# Fitting a helical minibinder to a DUF615 domain-containing protein

A phenylalanine, flanked by an asparagine and a histidine, presented its ring at a helical site on the target, a DUF615 domain-containing protein from a Methylophilaceae bacterium. Several arginines lay nearby.

Target sequence, possibly one domain of the protein: MDALQDLGVKLTELPHDKLAKLDLPERLLEAVKETKRITSNGALRRQRQYLGSLMREVETAPIIDQIKRWEGKHTEENAYFHQLERLRTRLLEDEHSLSAFLQDYPQADSQQLRTLIRNHHREMAANKPPKSSRELFRLLREITEPKAAQVELPEQD

Starting binder sequence: QEYSLEELLEIYASAARDYESYAAELASGDASEDDAEELRELLQMVKNYLEELESRIAEARRRERR

Folding the sequences together gives this model.
């Protein structure tokens, strides 16, 4: 009961375009949409109980699997974002990190990277907007974005 | 990688500052249209990241209460 009600509540948190992709029975879909419009705590509590009862009539495994797939993609994007933020910070704060980065990405333009790092420090000293930091993030994303293609090239052993 | 609560809070604060910086640049109206589009994409990425960090911080706080 509580698990089914929790799943029903999770459906109410999805945007309409994702709800359409789940191919929900119309009765369940309408109940989810109605729940999104409720602001009263008492009405919301009753509506969530109704969602739980409707969830008993539905094959929930495909719904759970699809939600997990969307969450997995979101997690991968956030992990990549975290990696880029950490990398940028290391390049801006640790002078040895650039040479290590260039060993991993020899195609990168080292002069461009050094210029952005230098400009960042000038901007910080002058209390200017951090434009070079943002441009460095964009460049790092561009350099590292085709990782999937490189994974398919490790035949050199 | 499992971060401590303190580490998660520091990461969150840093990402929140990035969000504020990108939002201020977009709001200034000085960005070119290409830059503005990139800023909107970055804002969405940072927003998604902050939401994940909030969840991880909540989980880390539950662990410390045990």
């Amino acid at each position: 009961m509580d698990a089914l009600q929790d799943l029903g509540v999770k459906l109410t948190e999805l945007p309409h375009d994702k709800l359409a992709k789940l191919d929900l029975p119309e009765r369940l879909l309408e109940a989810v949409k109605e729940t999104k419009r409720i602001t009263s705590n008492g009405a919301l509590r009753r509506q969530r109980q109704y969602l739980g009862s409707l969830m008993r009539e539905v094959e929930t495994a495909p719904i759970i699997d699809q939600i997990k797939r969307w969450e997995g993609k979101h997690t991968e994007e956030n992990a990549y974002f975290h990696q880029l933020e950490r990398l940028r910070t290391r390049l801006l704060e640790d002078e040895h990190s650039l040479s290590a980065f260039l060993q991993d990405y020899p195609q990168a333009d080292s002069q461009q990277l050094r210029t952005l790092i230098r400009n960042h420090h000038r901007e910080m000293a002058a209390n200017k907007p951090p434009k070079s930091s943002r441009e460095l993030f964009r460049l790092l994303r561009e350099i590292t974005e085709p990782k999937a293609a490189q994974v398919e090239l490790p035949e050199q052993d | 990688q499992e971060y401590s609560l303190e580490e998660l809070l520091e990461i969150y604060a840093s990402a929140a500052r990035d969000y504020e910086s990108y939002a201020a640049e977009l709001a200034s109206g000085d960005a070119s249209e290409d830059d503005a589009e990139e800023l909107r994409e970055l804002l969405q990425m940072v927003k998604n990241y902050l939401e994940e960090l909030e969840s991880r911080i909540a989980e880390a706080r539950r662990r410390e209460r045990r």

The complexes described here were all modelled, so structures and binding outcomes alike are predictions rather than measurements. The binder had 66 residues, and every residue numbered above that belongs to the target.

The phenylalanine was F81. At the start, M45, V46 and Y49 from the binder's second helix rested against it, while Y3, I11 and Y49 met target H82. Binder D18, E25, E38 and E41 formed salt bridges with target R88, R134, R138 and R141, respectively. Each trial was made on the running best and compared with it.

## Around target H82 and N78

Trial 1 made the substitution I11Y in the first helix, where the isoleucine lay against target H82. As far as predicted binding went, it was beneficial, and the variant became the running best. Y11 also lay against H82, and its broad aromatic ring may have suited the histidine better than a branched aliphatic chain.

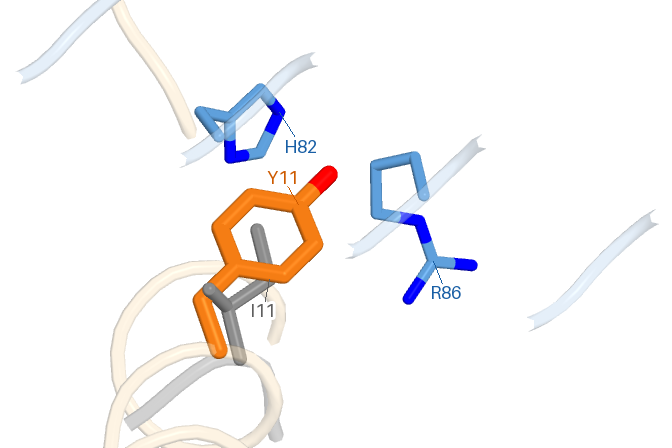
I11Y near target H82 and R86, with the old side chain in gray, the new one in orange and target residues in blue. Throughout, dashed lines are the polar contacts of just the one model drawn; the discussion ignores those that don't recur across predictions.

Trial 2, E52G, removed a second-helix glutamate that rested on target N78 and hydrogen-bonded to it. The modelled complex stayed about as strong as before, and the substitution was not kept. Glycine only grazed N78, but binder N48 gained a backbone hydrogen bond to that residue, which may have offset the loss.

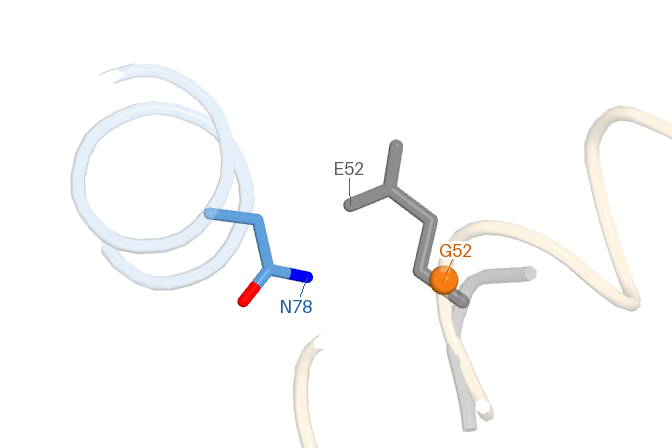
E52G beside target N78.

Trial 3 combined E25D, Y49H and E52K. E25 had paired with target R134, Y49 had touched N78 and F81 and hydrogen-bonded to H82, and E52 had bonded to N78. For binding to the target, the combination was predicted to be very harmful, and it was dropped. The binder could not be placed reliably, leaving its contacts unknown. Shrinking the well-connected Y49 was a plausible cause, though either partner substitution could have contributed.

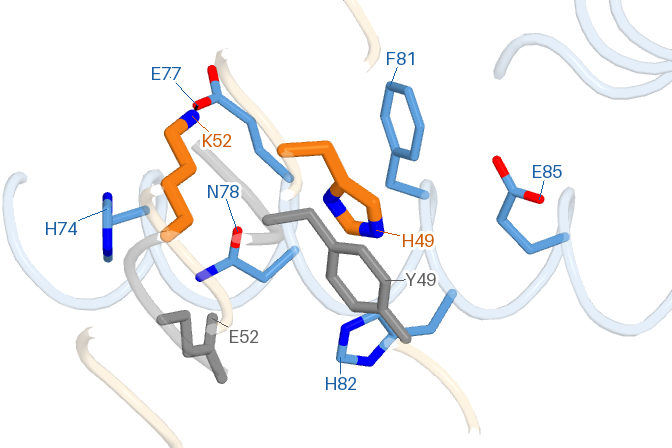
Y49H and E52K among target N78, F81 and H82.

Trial 4 paired E25K, at the salt bridge to target R134, with N48E, where the asparagine leaned on target H74. Once both were introduced, the design became a far weaker predicted binder and was set aside. No dependable arrangement emerged. Lysine facing an arginine would turn attraction into repulsion, but that effect could not be separated from the new charge at position 48.

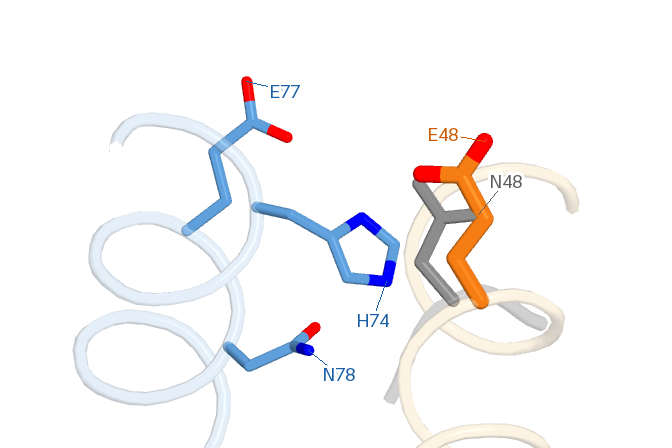
N48E overlaid on the earlier design's pose, near target H74, E77 and N78.

Trial 5, Y11R, replaced the tyrosine lying against target H82. The variant's predicted affinity was far lower than that of the running best, so Y11 stayed. Its position on the target was uncertain, but the loss belonged to this substitution alone. Isoleucine and tyrosine had both offered uncharged packing surfaces, whereas arginine probably brought an unwelcome positive charge near target R86.

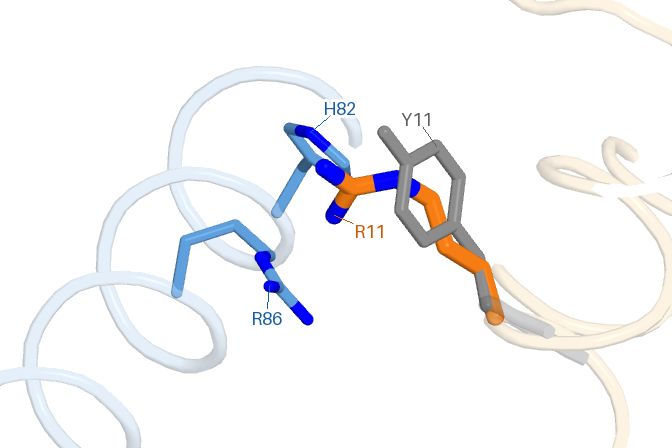
Y11R overlaid on the earlier design's pose, near target H82 and R86.

## The phenylalanine patch and its surroundings

Trial 6 made A15K, L42D and M45Y. A15 had only brushed target E85, while L42 sat against F137 and M45 against F81 and R141. As far as computed binding went, the set was severely detrimental and was discarded. The model gave no trustworthy placement. Aspartate against a phenylalanine would be costly to strip of water, and the larger residues at 15 and 45 might also have crowded the interface.

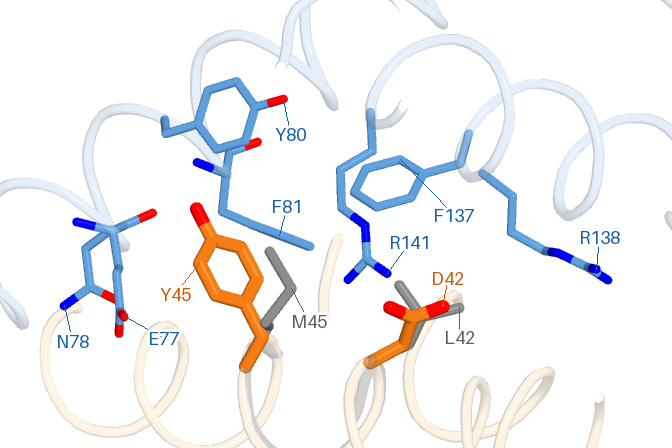
M45Y and L42D overlaid on the earlier design's pose, near target F81, F137 and R141.

Trial 7, E10Q, neutralized a first-helix glutamate that had no lasting contact with the target. The predicted strength of the complex remained much as before, and E10 was retained. Glutamine found no regular partner either, suggesting that this charge mattered little to the interface.

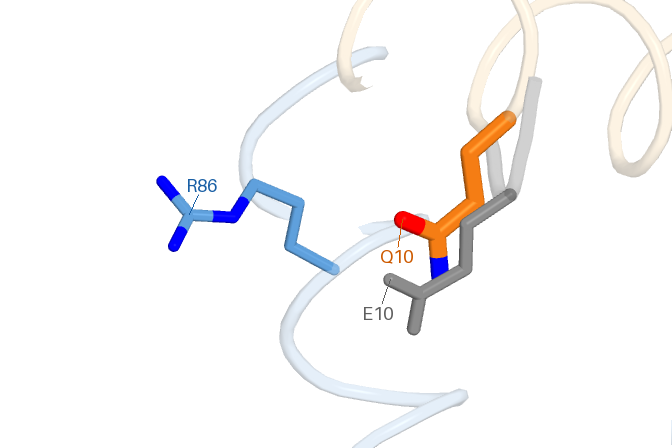
E10Q with target R86.

Trial 8, S14Y, enlarged a first-helix serine that hydrogen-bonded to target E85 in the running best. For predicted binding, the substitution was inconsequential, and it was not carried forward. The tyrosine lay against target T89 instead, apparently trading a polar contact for packing of similar value.

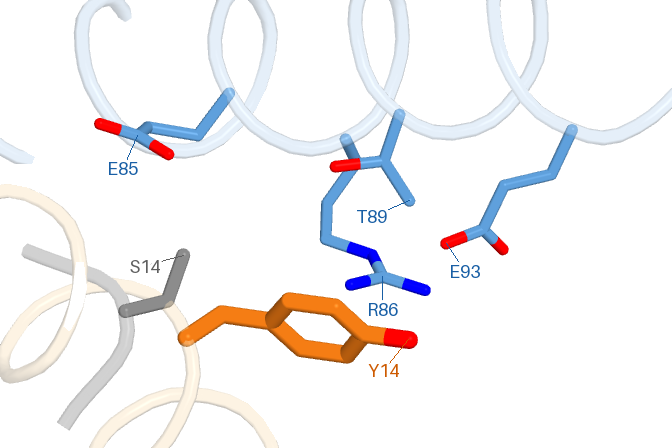
S14Y among target E85, R86, T89 and E93.

Trial 9 joined S21A, at a serine just reaching target P130, with E38D, at a glutamate that lay along R138 and formed a salt bridge with it. With both introduced, the design was predicted to bind neither more tightly nor more weakly, and the running best stood. A21 settled against P130, while the shorter D38 kept the salt bridge but lost the packing. These effects may have been small or may have cancelled.

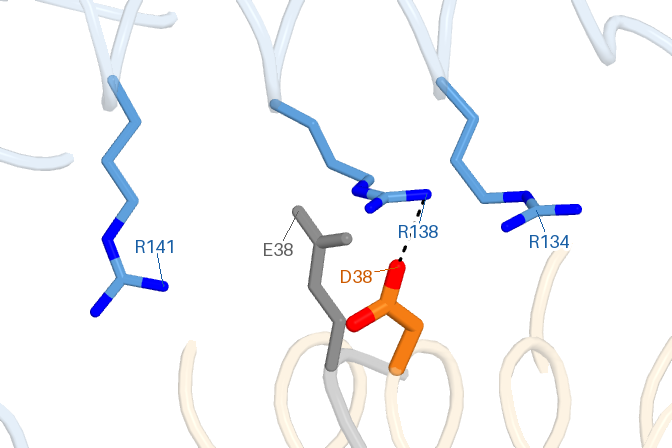
E38D near target R134, R138 and R141.

Trial 10 combined Y3F in the N-terminal loop with V46I in the second helix. Y3 by then only skimmed target H82, and V46 rested on F81. This variant had higher predicted affinity and became the running best. F3 made fuller contact with H82, and I46 stayed against F81 with an extra carbon. Either could have improved the nonpolar fit, and neither was tried alone.

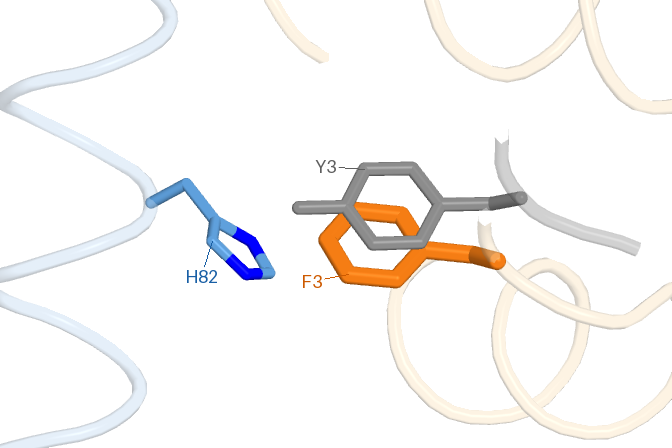
Y3F beside target H82.

Trial 11 made E41Q, N48Y and Y49I along the second helix. E41 had paired with target R141, N48 had touched H74, and Y49 had lain across F81 and H82, hydrogen-bonding to the latter. As far as binding went, the prediction was strongly detrimental, and none was kept. The binding geometry was unresolved. Glutamine cannot form a salt bridge, and isoleucine lacks tyrosine's ring and hydroxyl, so several interactions may have gone together.

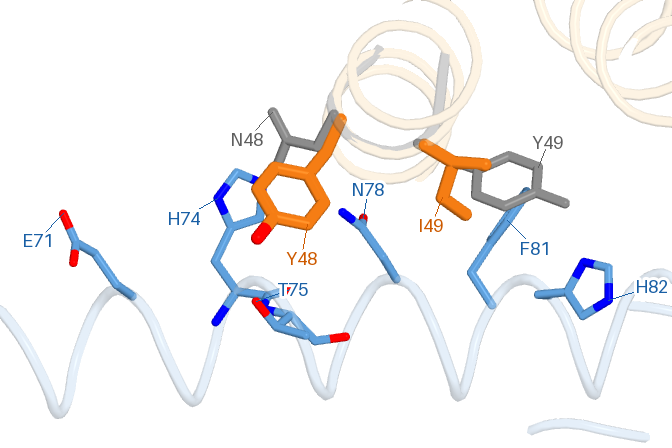
Y49I and N48Y overlaid on the earlier design's pose, near target H74, N78, F81 and H82.

## The target arginines and their neighbours

Trial 12 brought together S21A, E38F and E52G. S21 had been in glancing contact with target P130, E38 had paired with R138, and E52 had hydrogen-bonded to N78. Owing to these substitutions, the modelled complex strengthened, and all three entered the running best.

F38 lay against target R134 and R138, and binder D35 gained salt bridges to both, despite approaching the like-charged E135. A21 had no consistent contact, G52 hardly reached N78, and M45 lost its contact with R141. An aromatic ring can stack against arginine, so F38 may have supplied packing while D35 took over the charge pairing. S21A and E52G had appeared in neutral trials, which pointed toward F38 without isolating it.

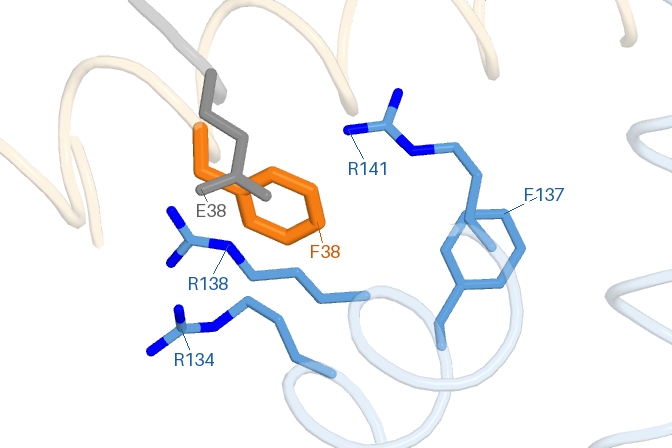
E38F among target R134, F137, R138 and R141.

Trial 13 made Y11E, E25N and E41Q. Y11 had been resting on target H82 and R86, while E25 and E41 paired with R134 and R141. For predicted binding, the trio was very harmful and was rejected. The binder found no well-defined position. Losing an aromatic surface along with the acidic partners of those arginines probably outweighed any attraction between E11 and R86.

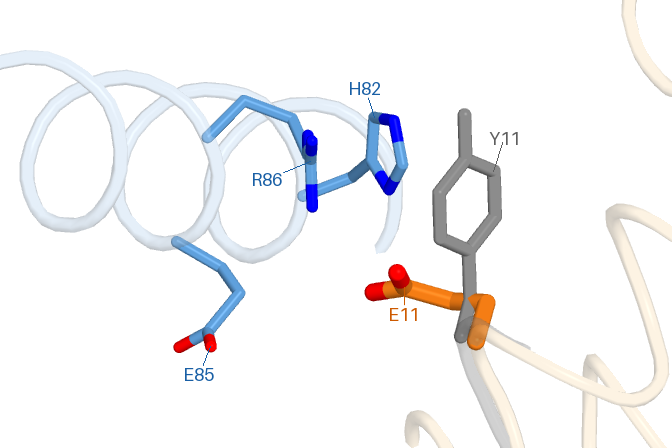
Y11E overlaid on the earlier design's pose, near target H82, E85 and R86.

Trial 14 paired F3Q, at the ring touching target H82, with M45R, at the methionine touching F81 and F137. Once they were introduced, the design was expected to bind far more weakly, and both were left behind. New contacts could not be assigned with confidence. Both substitutions made nonpolar contact residues polar, and R45 may also have been repelled by target R141.

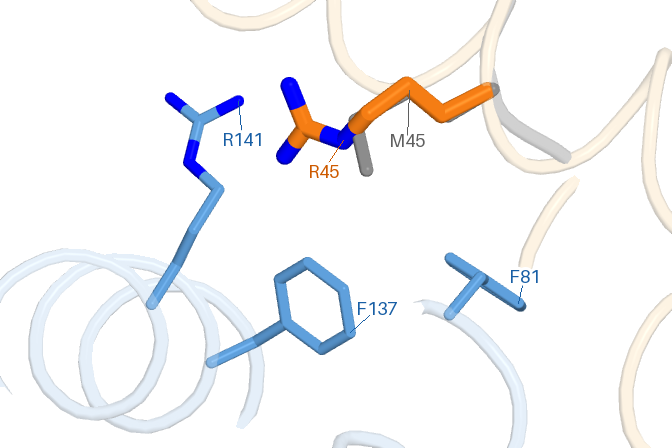
M45R overlaid on the earlier design's pose, near target F81, F137 and R141.

Trial 15 combined D18Q, E25D and F38Q. D18 had paired with target R88 while sitting near the like-charged E85, E25 had paired with R134, and F38 had covered R134 and R138. The variant's computed affinity was far below that of the running best, which remained in place.

Q18 hydrogen-bonded to E85 and R88, D25 kept its salt bridge, and M45 regained R141. However, Q38 scarcely reached R138, binder Y22 lost a hydrogen bond to R88, and D35 parted from R134 and E135. A looser hold on R88, R134 and R138 was a likely explanation, though no single substitution could be blamed.

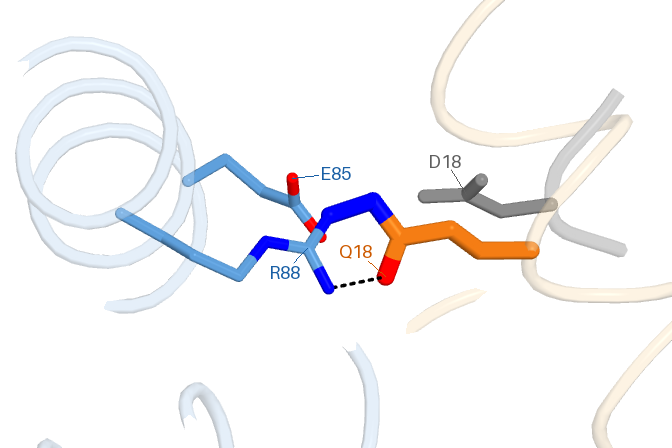
D18Q with target E85 and R88.

Trial 16 made L39E, M45Q and N48L in the second helix. L39 had leaned on target R134, M45 on F81 and F137, and N48 on H74, with a backbone hydrogen bond to N78. As far as modelled binding went, the set was highly detrimental and was not adopted.

E39 added a salt bridge to R134, but D35 lost its own. Q45 still touched F81 and hydrogen-bonded to R141, yet no longer met F137, while L48 preserved the asparagine's contacts. The new polar bonds probably did not repay the loss of hydrophobic surface, since polar groups must give up water to enter an interface.

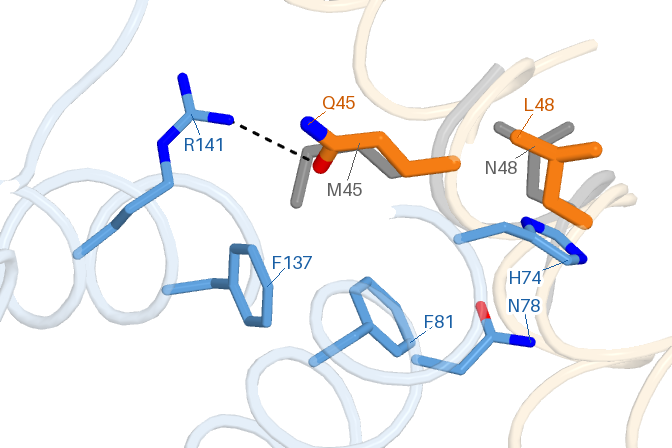
M45Q and N48L among target H74, N78, F81, F137 and R141.

Trial 17 coupled S14G, at a serine by then lacking any persistent target contact, with F38L, at the ring against target R134 and R138. Owing to the pair, the predicted complex weakened, and neither was kept. G14 had no regular partner and L38 still touched both arginines, so the contacts alone did not explain the result. Leucine may have matched the arginines less well than a flat ring, or glycine may have destabilized the first helix.

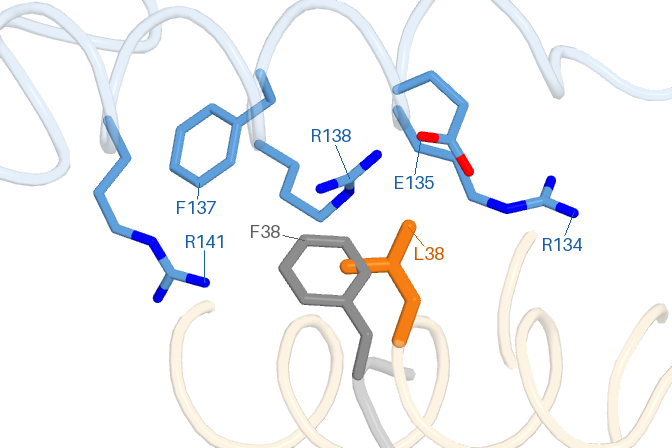
F38L near target R134, F137 and R138.

Trial 18 made D18N, Y19R and G52E. D18 had paired with target R88 near E85, Y19 had no stable contact, and G52 had just brushed N78. For predicted binding, the combination made little difference, and the running best was unchanged. N18 hydrogen-bonded to E85, R19 found no steady partner, E52 restored the hydrogen bond and packing with N78, and M45 lost F137. Relief of the repulsion with E85 and the new bonds may have balanced the lost salt bridge and packing.

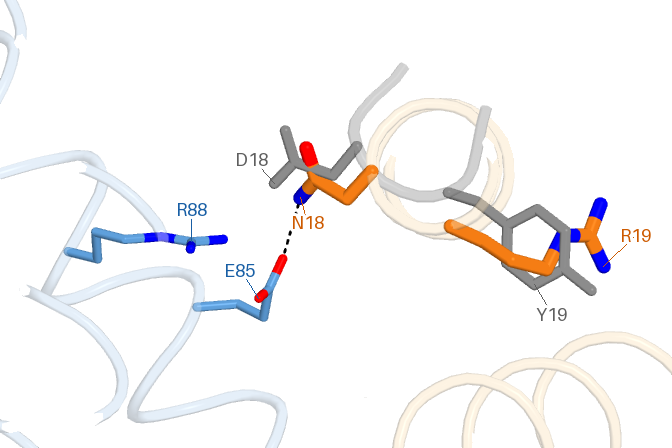
D18N and Y19R with target E85 and R88.

## The whole interface

The overall best was the design from trial 12, carrying Y3F, I11Y, S21A, E38F, V46I and E52G. It was predicted to bind far better than the starting design, and its interface was modelled with confidence.

Final binder sequence: QEFSLEELLEYYASAARDYEAYAAELASGDASEDDAEFLRELLQMIKNYLEGLESRIAEARRRERR

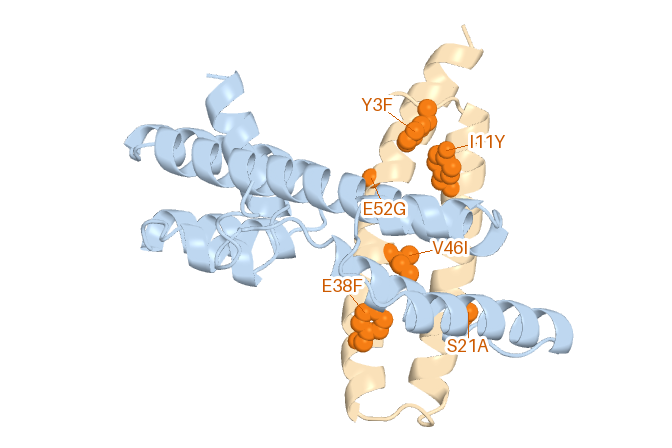
The final complex, with the target in pale blue, the binder in pale orange and side chains that differ from the start as orange spheres.

The predictions favored a nonpolar centre, with binder L42, M45 and I46 covering target F81 and F137, and aromatic rings at positions 3, 11 and 49 around target H82. Y49 also hydrogen-bonded to H82 and, together with N48, engaged N78. Toward the target's arginines, they favored acids mixed with packing surfaces: D18 facing R88, E25 facing R134, D35 bridging R134 and R138, and E41 facing R141, with Y22, F38 and L39 lying against R134. Positions 10, 14, 21 and 52 tolerated at least some changes, as did 18 and 19 in one combination.

The predictions disfavored charge at position 11, most directly shown for arginine. They also disfavored combinations that put charged or strongly polar side chains at 3, 39, 42 or 45, replaced Y49 or F38, or altered E25 or E41, although the share of each position in those losses remained uncertain.